A leucine on a helix of the target, a polyketide cyclase from Ketobacter, lies amid a greasy patch bordered by loops and charged side chains. A 93-residue minibinder starts with its first two helices laid against this patch. All structures here are computed, and every effect on binding comes from calculation rather than experiment.

Target sequence: MNLLALEKVVIDKSSQEIFDYVSNMENFSGWFTGVVHIASLNELSHGAKGKTYLETVKIPFKGNSKVKITVVESQSPTTFITEGTLSPIKPRMEIAIRETSGGNEVIWAMYSRNNSFLFKRLMLPLVRSEMSKRAKRSVKRLKEKLGG

Starting binder: MLKLLEFFYSQFTFGRELFKKLDEDGKKEFRAQFRETREMMSSLFIGALNTPEMREFYAVLTKSDDVFSSPDKMQRYLEELVDSLEKVLKAMQ

Modelled complex:
Amino acid sequence: MNLLALEKVVIDKSSQEIFDYVSNMENFSGWFTGVVHIASLNELSHGAKGKTYLETVKIPFKGNSKVKITVVESQSPTTFITEGTLSPIKPRMEIAIRETSGGNEVIWAMYSRNNSFLFKRLMLPLVRSEMSKRAKRSVKRLKEKLGG
Amino acid sequence: MLKLLEFFYSQFTFGRELFKKLDEDGKKEFRAQFRETREMMSSLFIGALNTPEMREFYAVLTKSDDVFSSPDKMQRYLEELVDSLEKVLKAMQ
């Protein structure tokens, strides 16, 4: 996999409160930059492995695209991982929550699952630049939503 | 925009020469990977179709998937991409 962005933020909430907020992906449009709308596709509970959502995300220069998001790993209150269908990026989002002396640290990472030579050569630098910008803004908003 | 066009000119030129050297399995893989990536590449230019040269380049870039159906078609496609993008860069001088 190819790392697109990694951000860390300390939030003064319990790990369970943070987990409950981020694992409910219907909240995602409220904190992650570029997500226009997101809604459940199946009837599994938020935070359940196999839960699916349909996300509408703004793609630079292209406009809106629909992305199917699947929860592929979830261990309350520490680990939440999703994978999306957006080609050619094939995104994987990983959230880890760990206790620190100053509160709970949220470690947010986005990867591309596309290991192809041409994707890496032609698009990966541009995708990294855009995702890094979105990630920085997004974790700041996550902290504001949960701390403010 | 100029830096982005220069980047892709360099990459398509490199890709054209690489494709010539690949065996049949490598050429098949190259075509599949290019096809997978093309839509995202084309989205970078949709707002920049303000010259005949850019419109020609975009028209080549967004040709039907038939360009990937054989090694010979892919080779011609890479030549067309390089040639049309060269015209864009010359027009911007």

That leucine is the target's Leu122. Each variant below carries substitutions in the binder and is compared with the template, the best design up to that point.

## Positions 8 and 30

The binder's Phe8, in helix 1, rests on the target's Leu122, and Phe30, in helix 2, on the target's Leu118. Should F8W+F30R bind worse than the template?

Prediction: Yes, far worse, and no reliable complex emerges. Tryptophan may be too bulky, or arginine's charge may suit a leucine neighbour poorly; the pair cannot be separated. The starting design remains the template.

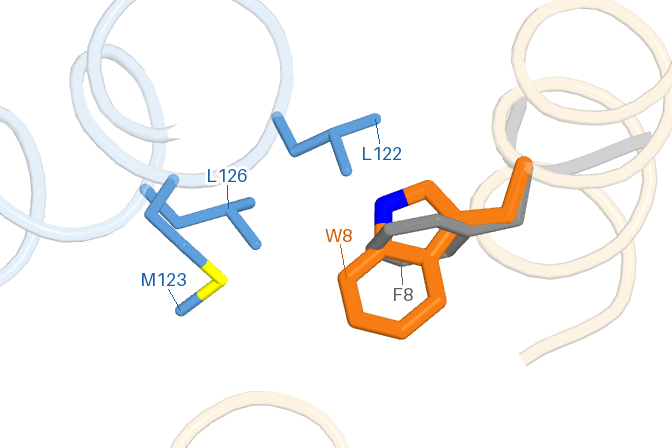
F8W near the target's Leu122, Met123 and Leu126, with the old side chain gray, the new one orange and target residues blue. Only one of the repeated predictions is pictured each time, with dashes for its possible hydrogen bonds; a bond that most other predictions lack is treated as absent in the text.

## Positions 8 and 72

The binder's Phe8 contacts the target's Leu122, while Asp72, in helix 5, has no consistent partner on the target. Is F8Y+D72E favourable or unfavourable for binding?

Prediction: Strongly favourable. Tyr8 still packs on Leu122, hydrogen-bonds to its backbone and reaches the target's Leu126. The binder's Leu18 gains the target's Phe117, while Phe7, Met40 and Leu44 lose some packing. Glu72 makes no lasting contact, so the new hydroxyl is a plausible cause, though this variant does not isolate it. Both substitutions enter the template.

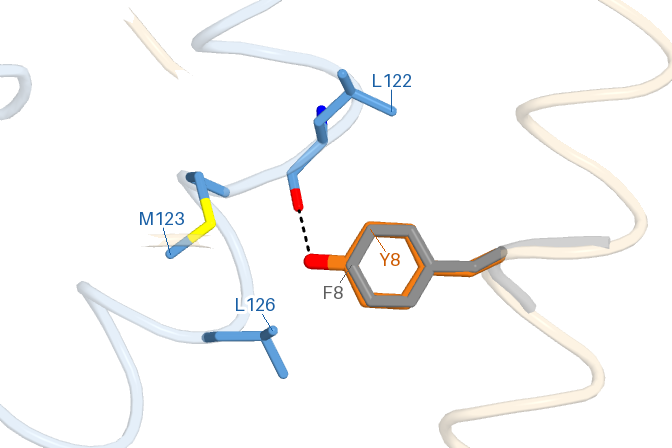
F8Y beside the target's Leu122, Met123 and Leu126.

## Position 37

The binder's Thr37, in helix 2, lies against the target's Met123. Would you keep T37V or drop it?

Prediction: Keep it; binding improves. Val37 touches the target's Pro88 and Phe119 as well as Met123. Valine has threonine's shape with a methyl in place of the hydroxyl, which probably suits these nonpolar surroundings. The template now carries F8Y+T37V+D72E.

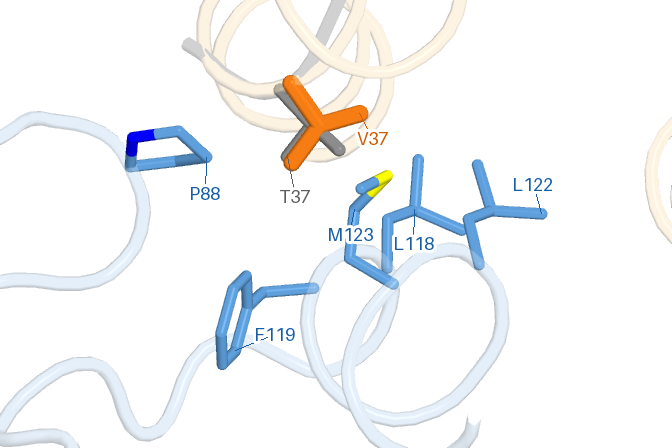
T37V among the target's Pro88, Phe119 and Met123.

## Glycine at 37

The binder's Val37 sits against the target's Pro88, Phe119 and Met123. True or false: V37G weakens binding.

Prediction: True, it becomes much weaker. Gly37 only grazes Pro88 and Met123, and the binder's Met41 loses the target's Leu122. Removing the side chain probably leaves a cavity and may loosen the helix. Val37 stays.

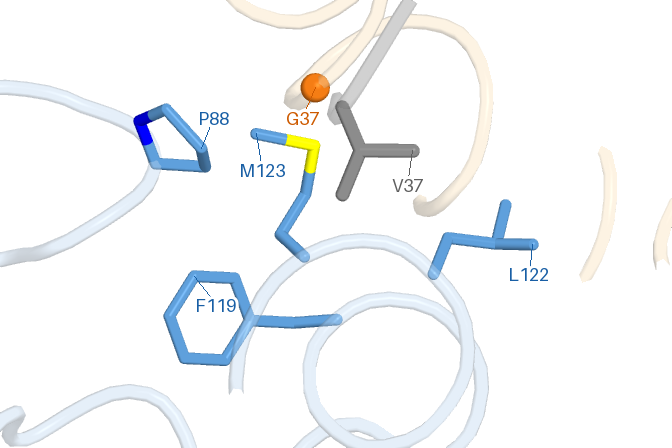
V37G near the target's Pro88, Phe119 and Met123.

## Positions 8 and 37

The binder's Tyr8 hydrogen-bonds to the target's Leu122 backbone and packs on Leu122 and Leu126; Val37 meets Pro88, Phe119 and Met123. Is Y8F+V37S an upgrade?

Prediction: No, a large downgrade. Phe8 retains only Leu126, and Ser37 scarcely reaches valine's partners. New packing by the binder's Phe7 and Phe12 does not compensate. The missing hydrogen bond and the small, polar serine may both contribute. The template stands.

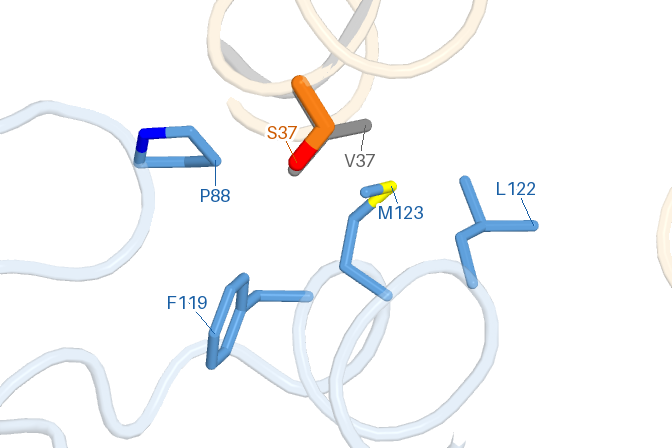
V37S near the target's Pro88, Phe119 and Met123.

## Positions 37 and 41

The binder's Val37 contacts the target's Pro88, Phe119 and Met123, and Met41, a turn along, contacts Leu122 and Met123. Should V37L+M41V bind worse than the template?

Prediction: Yes, much worse. Leu37 trades Met123 for Leu118 and Leu122, Val41 holds only Met123, and the binder's Phe34 loses Leu122. Both substitutions are hydrophobic, so the trouble is probably shape, at either position or both. Neither is kept.

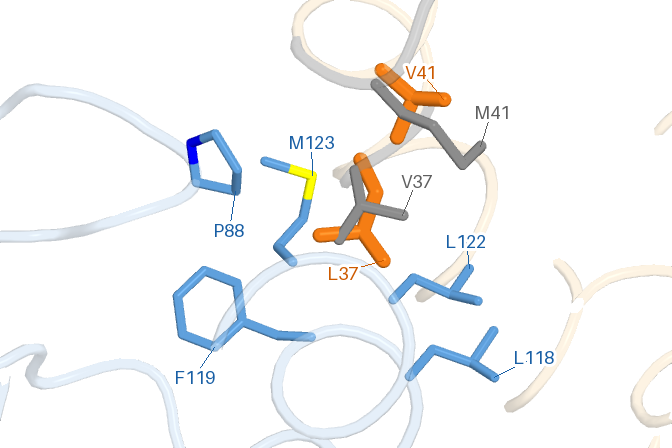
V37L+M41V against the target's Pro88, Leu118, Phe119, Leu122 and Met123.

## Position 33

The binder's Gln33, in helix 2, packs on the target's Ser116 and Leu118 and hydrogen-bonds to the backbone of Phe117 and Leu118. Is Q33L favourable or unfavourable?

Prediction: Very unfavourable. Leu33 preserves the packing, but its side chain cannot form hydrogen bonds. That likely leaves polar backbone groups covered and without a partner. Gln33 stays.

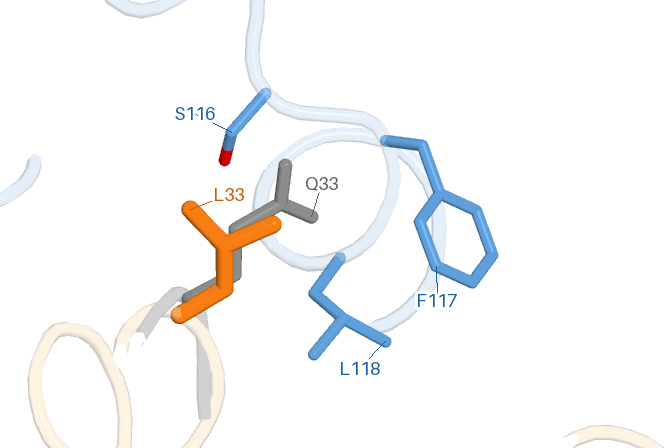
Q33L beside the target's Ser116, Phe117 and Leu118.

## Positions 11 and 33

The binder's Gln11, in helix 1, hydrogen-bonds to the target's Arg121 and touches Leu122; Gln33 bonds to the Phe117 and Leu118 backbone. Would you keep Q11E+Q33F?

Prediction: Drop it; binding suffers badly, and the binder finds no dependable placement. Glutamate could in principle pair with Arg121, whereas phenylalanine cannot replace the backbone bonds. That makes Phe33 the likelier culprit, though Glu11 is not cleared.

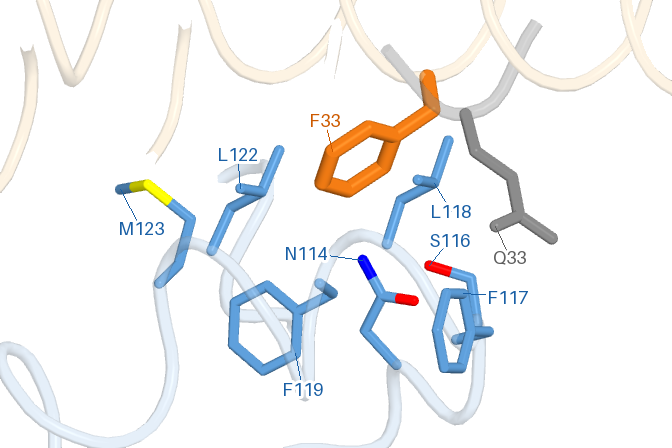
Q33F with the target's Ser116, Phe117, Leu118 and their neighbours.

## Position 14

The binder's Phe14, in helix 1, leans on the target's Phe117 and Arg121. True or false: F14D weakens binding.

Prediction: False; binding barely shifts. Asp14 gives up the packing and forms a salt bridge with Arg121, so one kind of interaction seems to offset the other. The template keeps Phe14.

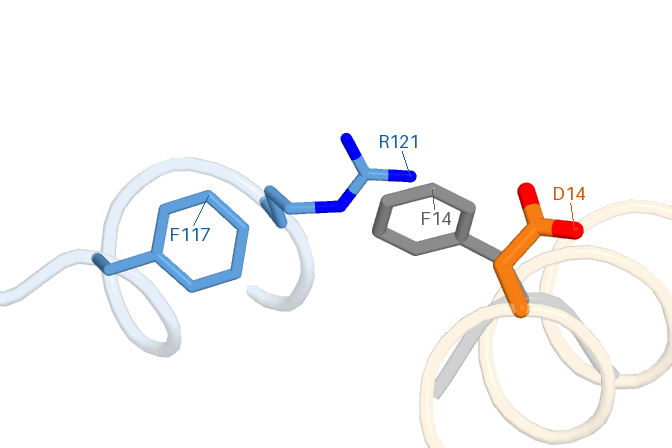
F14D beside the target's Phe117 and Arg121.

## Positions 39 and 43

In helix 2, the binder's Glu39 forms a salt bridge with the target's Lys62, and Ser43 touches the same lysine. Is E39R+S43A an upgrade?

Prediction: No, a downgrade. Arg39 has no stable partner, Ala43 contacts the target's Phe61 instead, and the binder's Leu44 gains Leu126. Putting a positive charge near Lys62 in place of the salt bridge is a likely cost, although alanine's share is unknown. Neither is kept.

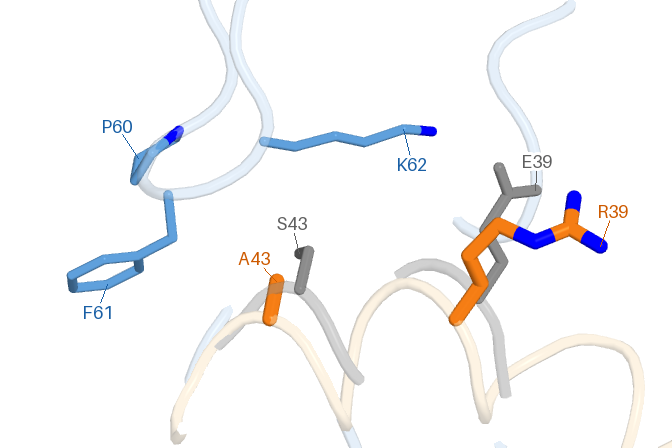
E39R+S43A near the target's Pro60, Phe61 and Lys62.

## Position 18

The binder's Leu18, in helix 1, touches the target's Phe117. Should L18V bind worse than the template?

Prediction: No, about the same. The shorter Val18 has no lasting contact with the target, which suggests that this bit of packing contributes little. Leu18 stays.

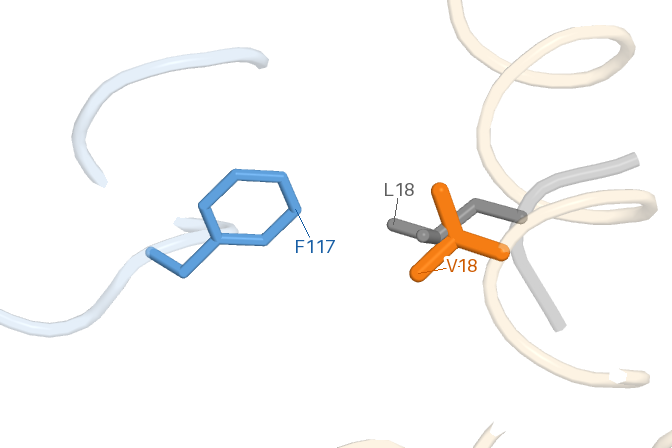
L18V near the target's Phe117.

## Position 36

The binder's Glu36, in helix 2, packs on the target's Pro88, forms a salt bridge with Lys90 and hydrogen-bonds to Asn114. Is E36Q favourable or unfavourable?

Prediction: Unfavourable. Gln36 keeps the Asn114 bond but loses Lys90 and Pro88. Glutamine is nearly the same size, so the missing negative charge probably explains the loss. Glu36 stays.

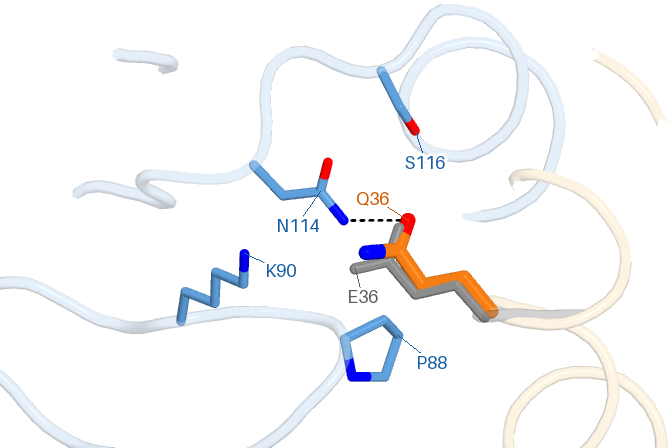
E36Q among the target's Pro88, Lys90 and Asn114.

## Positions 36 and 41

The binder's Glu36 engages the target's Pro88, Lys90 and Asn114, while Met41 covers Leu122 and Met123. Would you keep E36M+M41A?

Prediction: Drop it; binding falls sharply, with no trustworthy pose. Methionine cannot supply glutamate's salt bridge, and alanine offers little of methionine's packing surface. Either loss, or both, could be responsible.

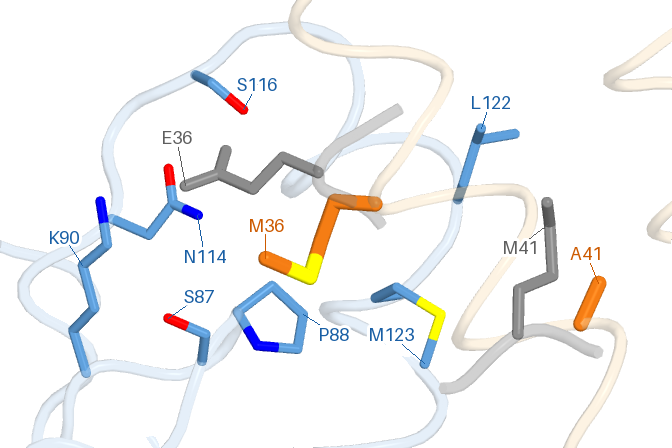
E36M+M41A laid onto the earlier design's pose, near the target's Lys90, Asn114, Leu122 and Met123.

## Positions 11 and 37

The binder's Gln11 bonds to the target's Arg121 and touches Leu122; Val37 nestles against Pro88, Phe119 and Met123. True or false: Q11V+V37P weakens binding.

Prediction: True, by a wide margin, and the complex cannot be modelled with confidence. Proline may distort helix 2, and valine lacks the amide that bonds to Arg121. Their effects are not separated, and the template is unchanged.

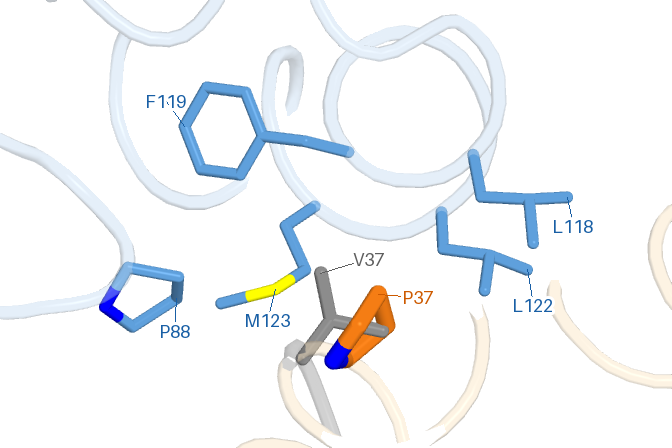
V37P with the target's Pro88, Phe119 and Met123.

## Positions 14 and 40

The binder's Phe14 rests on the target's Phe117 and Arg121, and Met40, in helix 2, on Pro88, Ile89 and Met123. Is F14Y+M40V an upgrade?

Prediction: No, a downgrade. Tyr14 keeps both partners, while Val40 no longer reaches Ile89. Since position 14 tolerates even aspartate, the shortened side chain at 40 is the more probable cause, though it is not tested alone. Neither is kept.

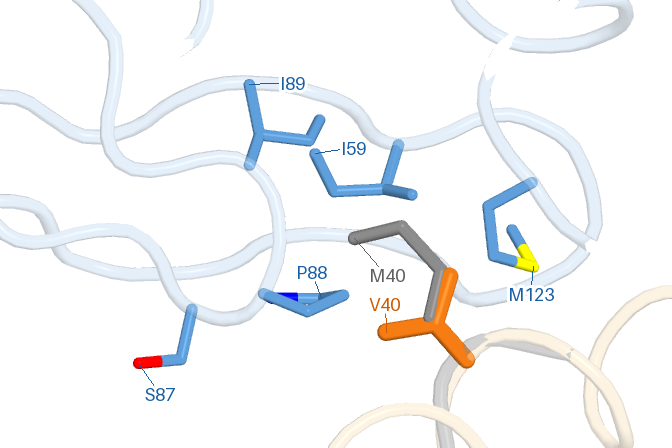
M40V beside the target's Pro88, Ile89 and Met123.

## Lysine at 33

The binder's Gln33 touches the target's Ser116 and Leu118 and bonds to the Phe117 and Leu118 backbone. Should Q33K bind worse than the template?

Prediction: Yes, far worse. Lys33 retains the packing without the hydrogen bonds. Lysine's tip can only donate such bonds, while glutamine's amide also accepts them, which may be what this backbone requires. Gln33 stays.

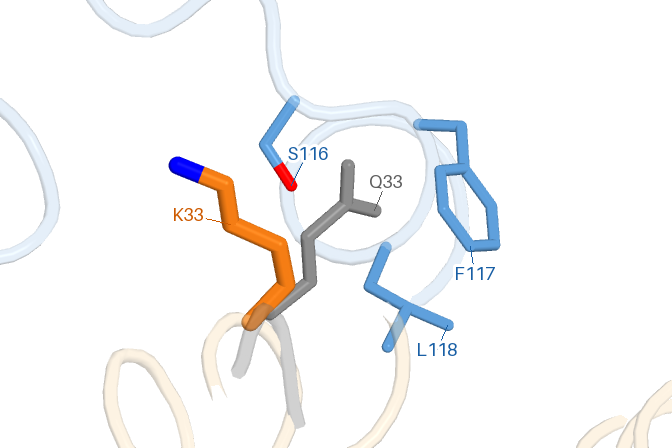
Q33K beside the target's Ser116, Phe117 and Leu118.

## Valine at 33

The binder's Gln33 again starts against the target's Ser116 and Leu118, bonded to the Phe117 and Leu118 backbone. Is Q33V favourable or unfavourable?

Prediction: Highly unfavourable, with no convincing bound arrangement. Valine is short and nonpolar, so it presumably leaves the backbone unpaired, as the other replacements here seem to. Gln33 stays.

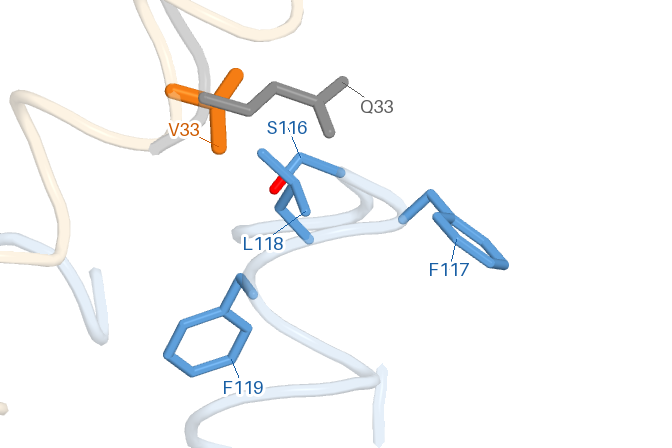
Q33V with the target's Ser116, Phe117, Leu118 and Phe119.

## Position 8

The binder's Tyr8 packs on the target's Leu122 and Leu126 and hydrogen-bonds to the Leu122 backbone. Would you keep Y8F?

Prediction: Drop it; binding suffers. Phe8 touches both leucines but lacks the hydrogen bond. Nearby, the binder's Phe7 gains Leu122 and Gln11 gains packing on Arg121, while Phe34 loses Leu122. Only the hydroxyl is removed, which supports crediting it with at least part of the earlier gain from F8Y+D72E.

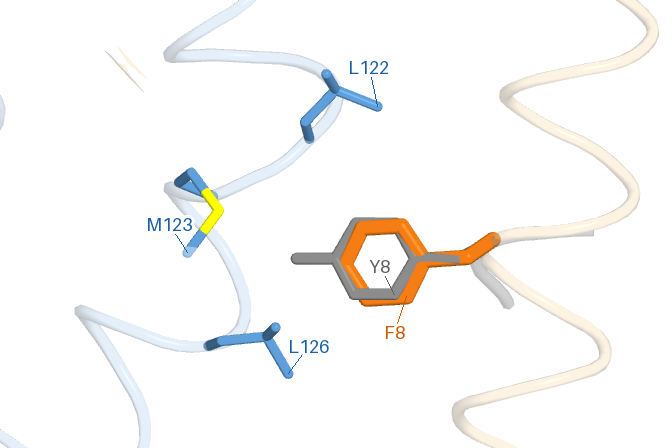
Y8F beside the target's Leu122, Met123 and Leu126.

## What the predictions favor

The best design carries F8Y+T37V+D72E. It is predicted to bind far better than the start, through a confidently modelled interface.

Final binder: MLKLLEFYYSQFTFGRELFKKLDEDGKKEFRAQFREVREMMSSLFIGALNTPEMREFYAVLTKSDDVFSSPEKMQRYLEELVDSLEKVLKAMQ

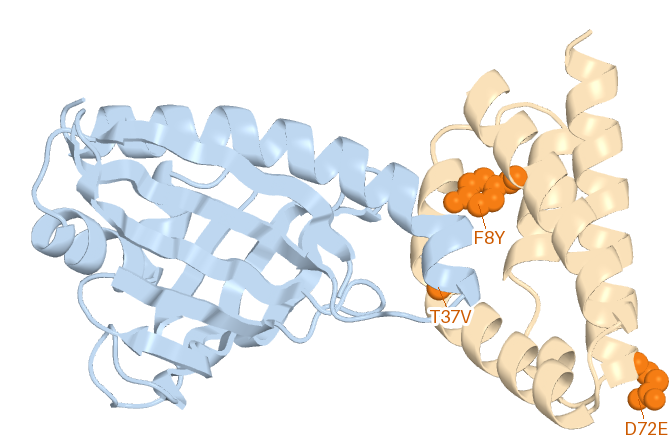
The whole final complex, with the target pale blue, the binder pale orange and the side chains that differ from the start as orange spheres.

The predictions favor close nonpolar packing on the target's Pro88, Leu118, Phe119, Leu122 and Met123. Binder position 37 does best with valine, compact and hydrophobic. Methionines at 40 and 41 and phenylalanine at 30 look worth keeping, although they are changed only alongside other positions.

Around that core, the modelled interface favors hydrogen bonds to the target's backbone, from Gln33 to Phe117 and Leu118 and from Tyr8 to Leu122. It also favors glutamate at binder position 36, facing the target's Lys90, and less certainly Glu39 facing Lys62 and Gln11 facing Arg121. Positions 14 and 18 appear more forgiving, and Glu72 has no evident role at the interface.

The changes to avoid, by these predictions, are replacing Gln33, removing the Tyr8 hydroxyl, emptying position 37 or putting a polar side chain or proline there, shortening the methionines, and giving up the negative charges opposite the target's lysines.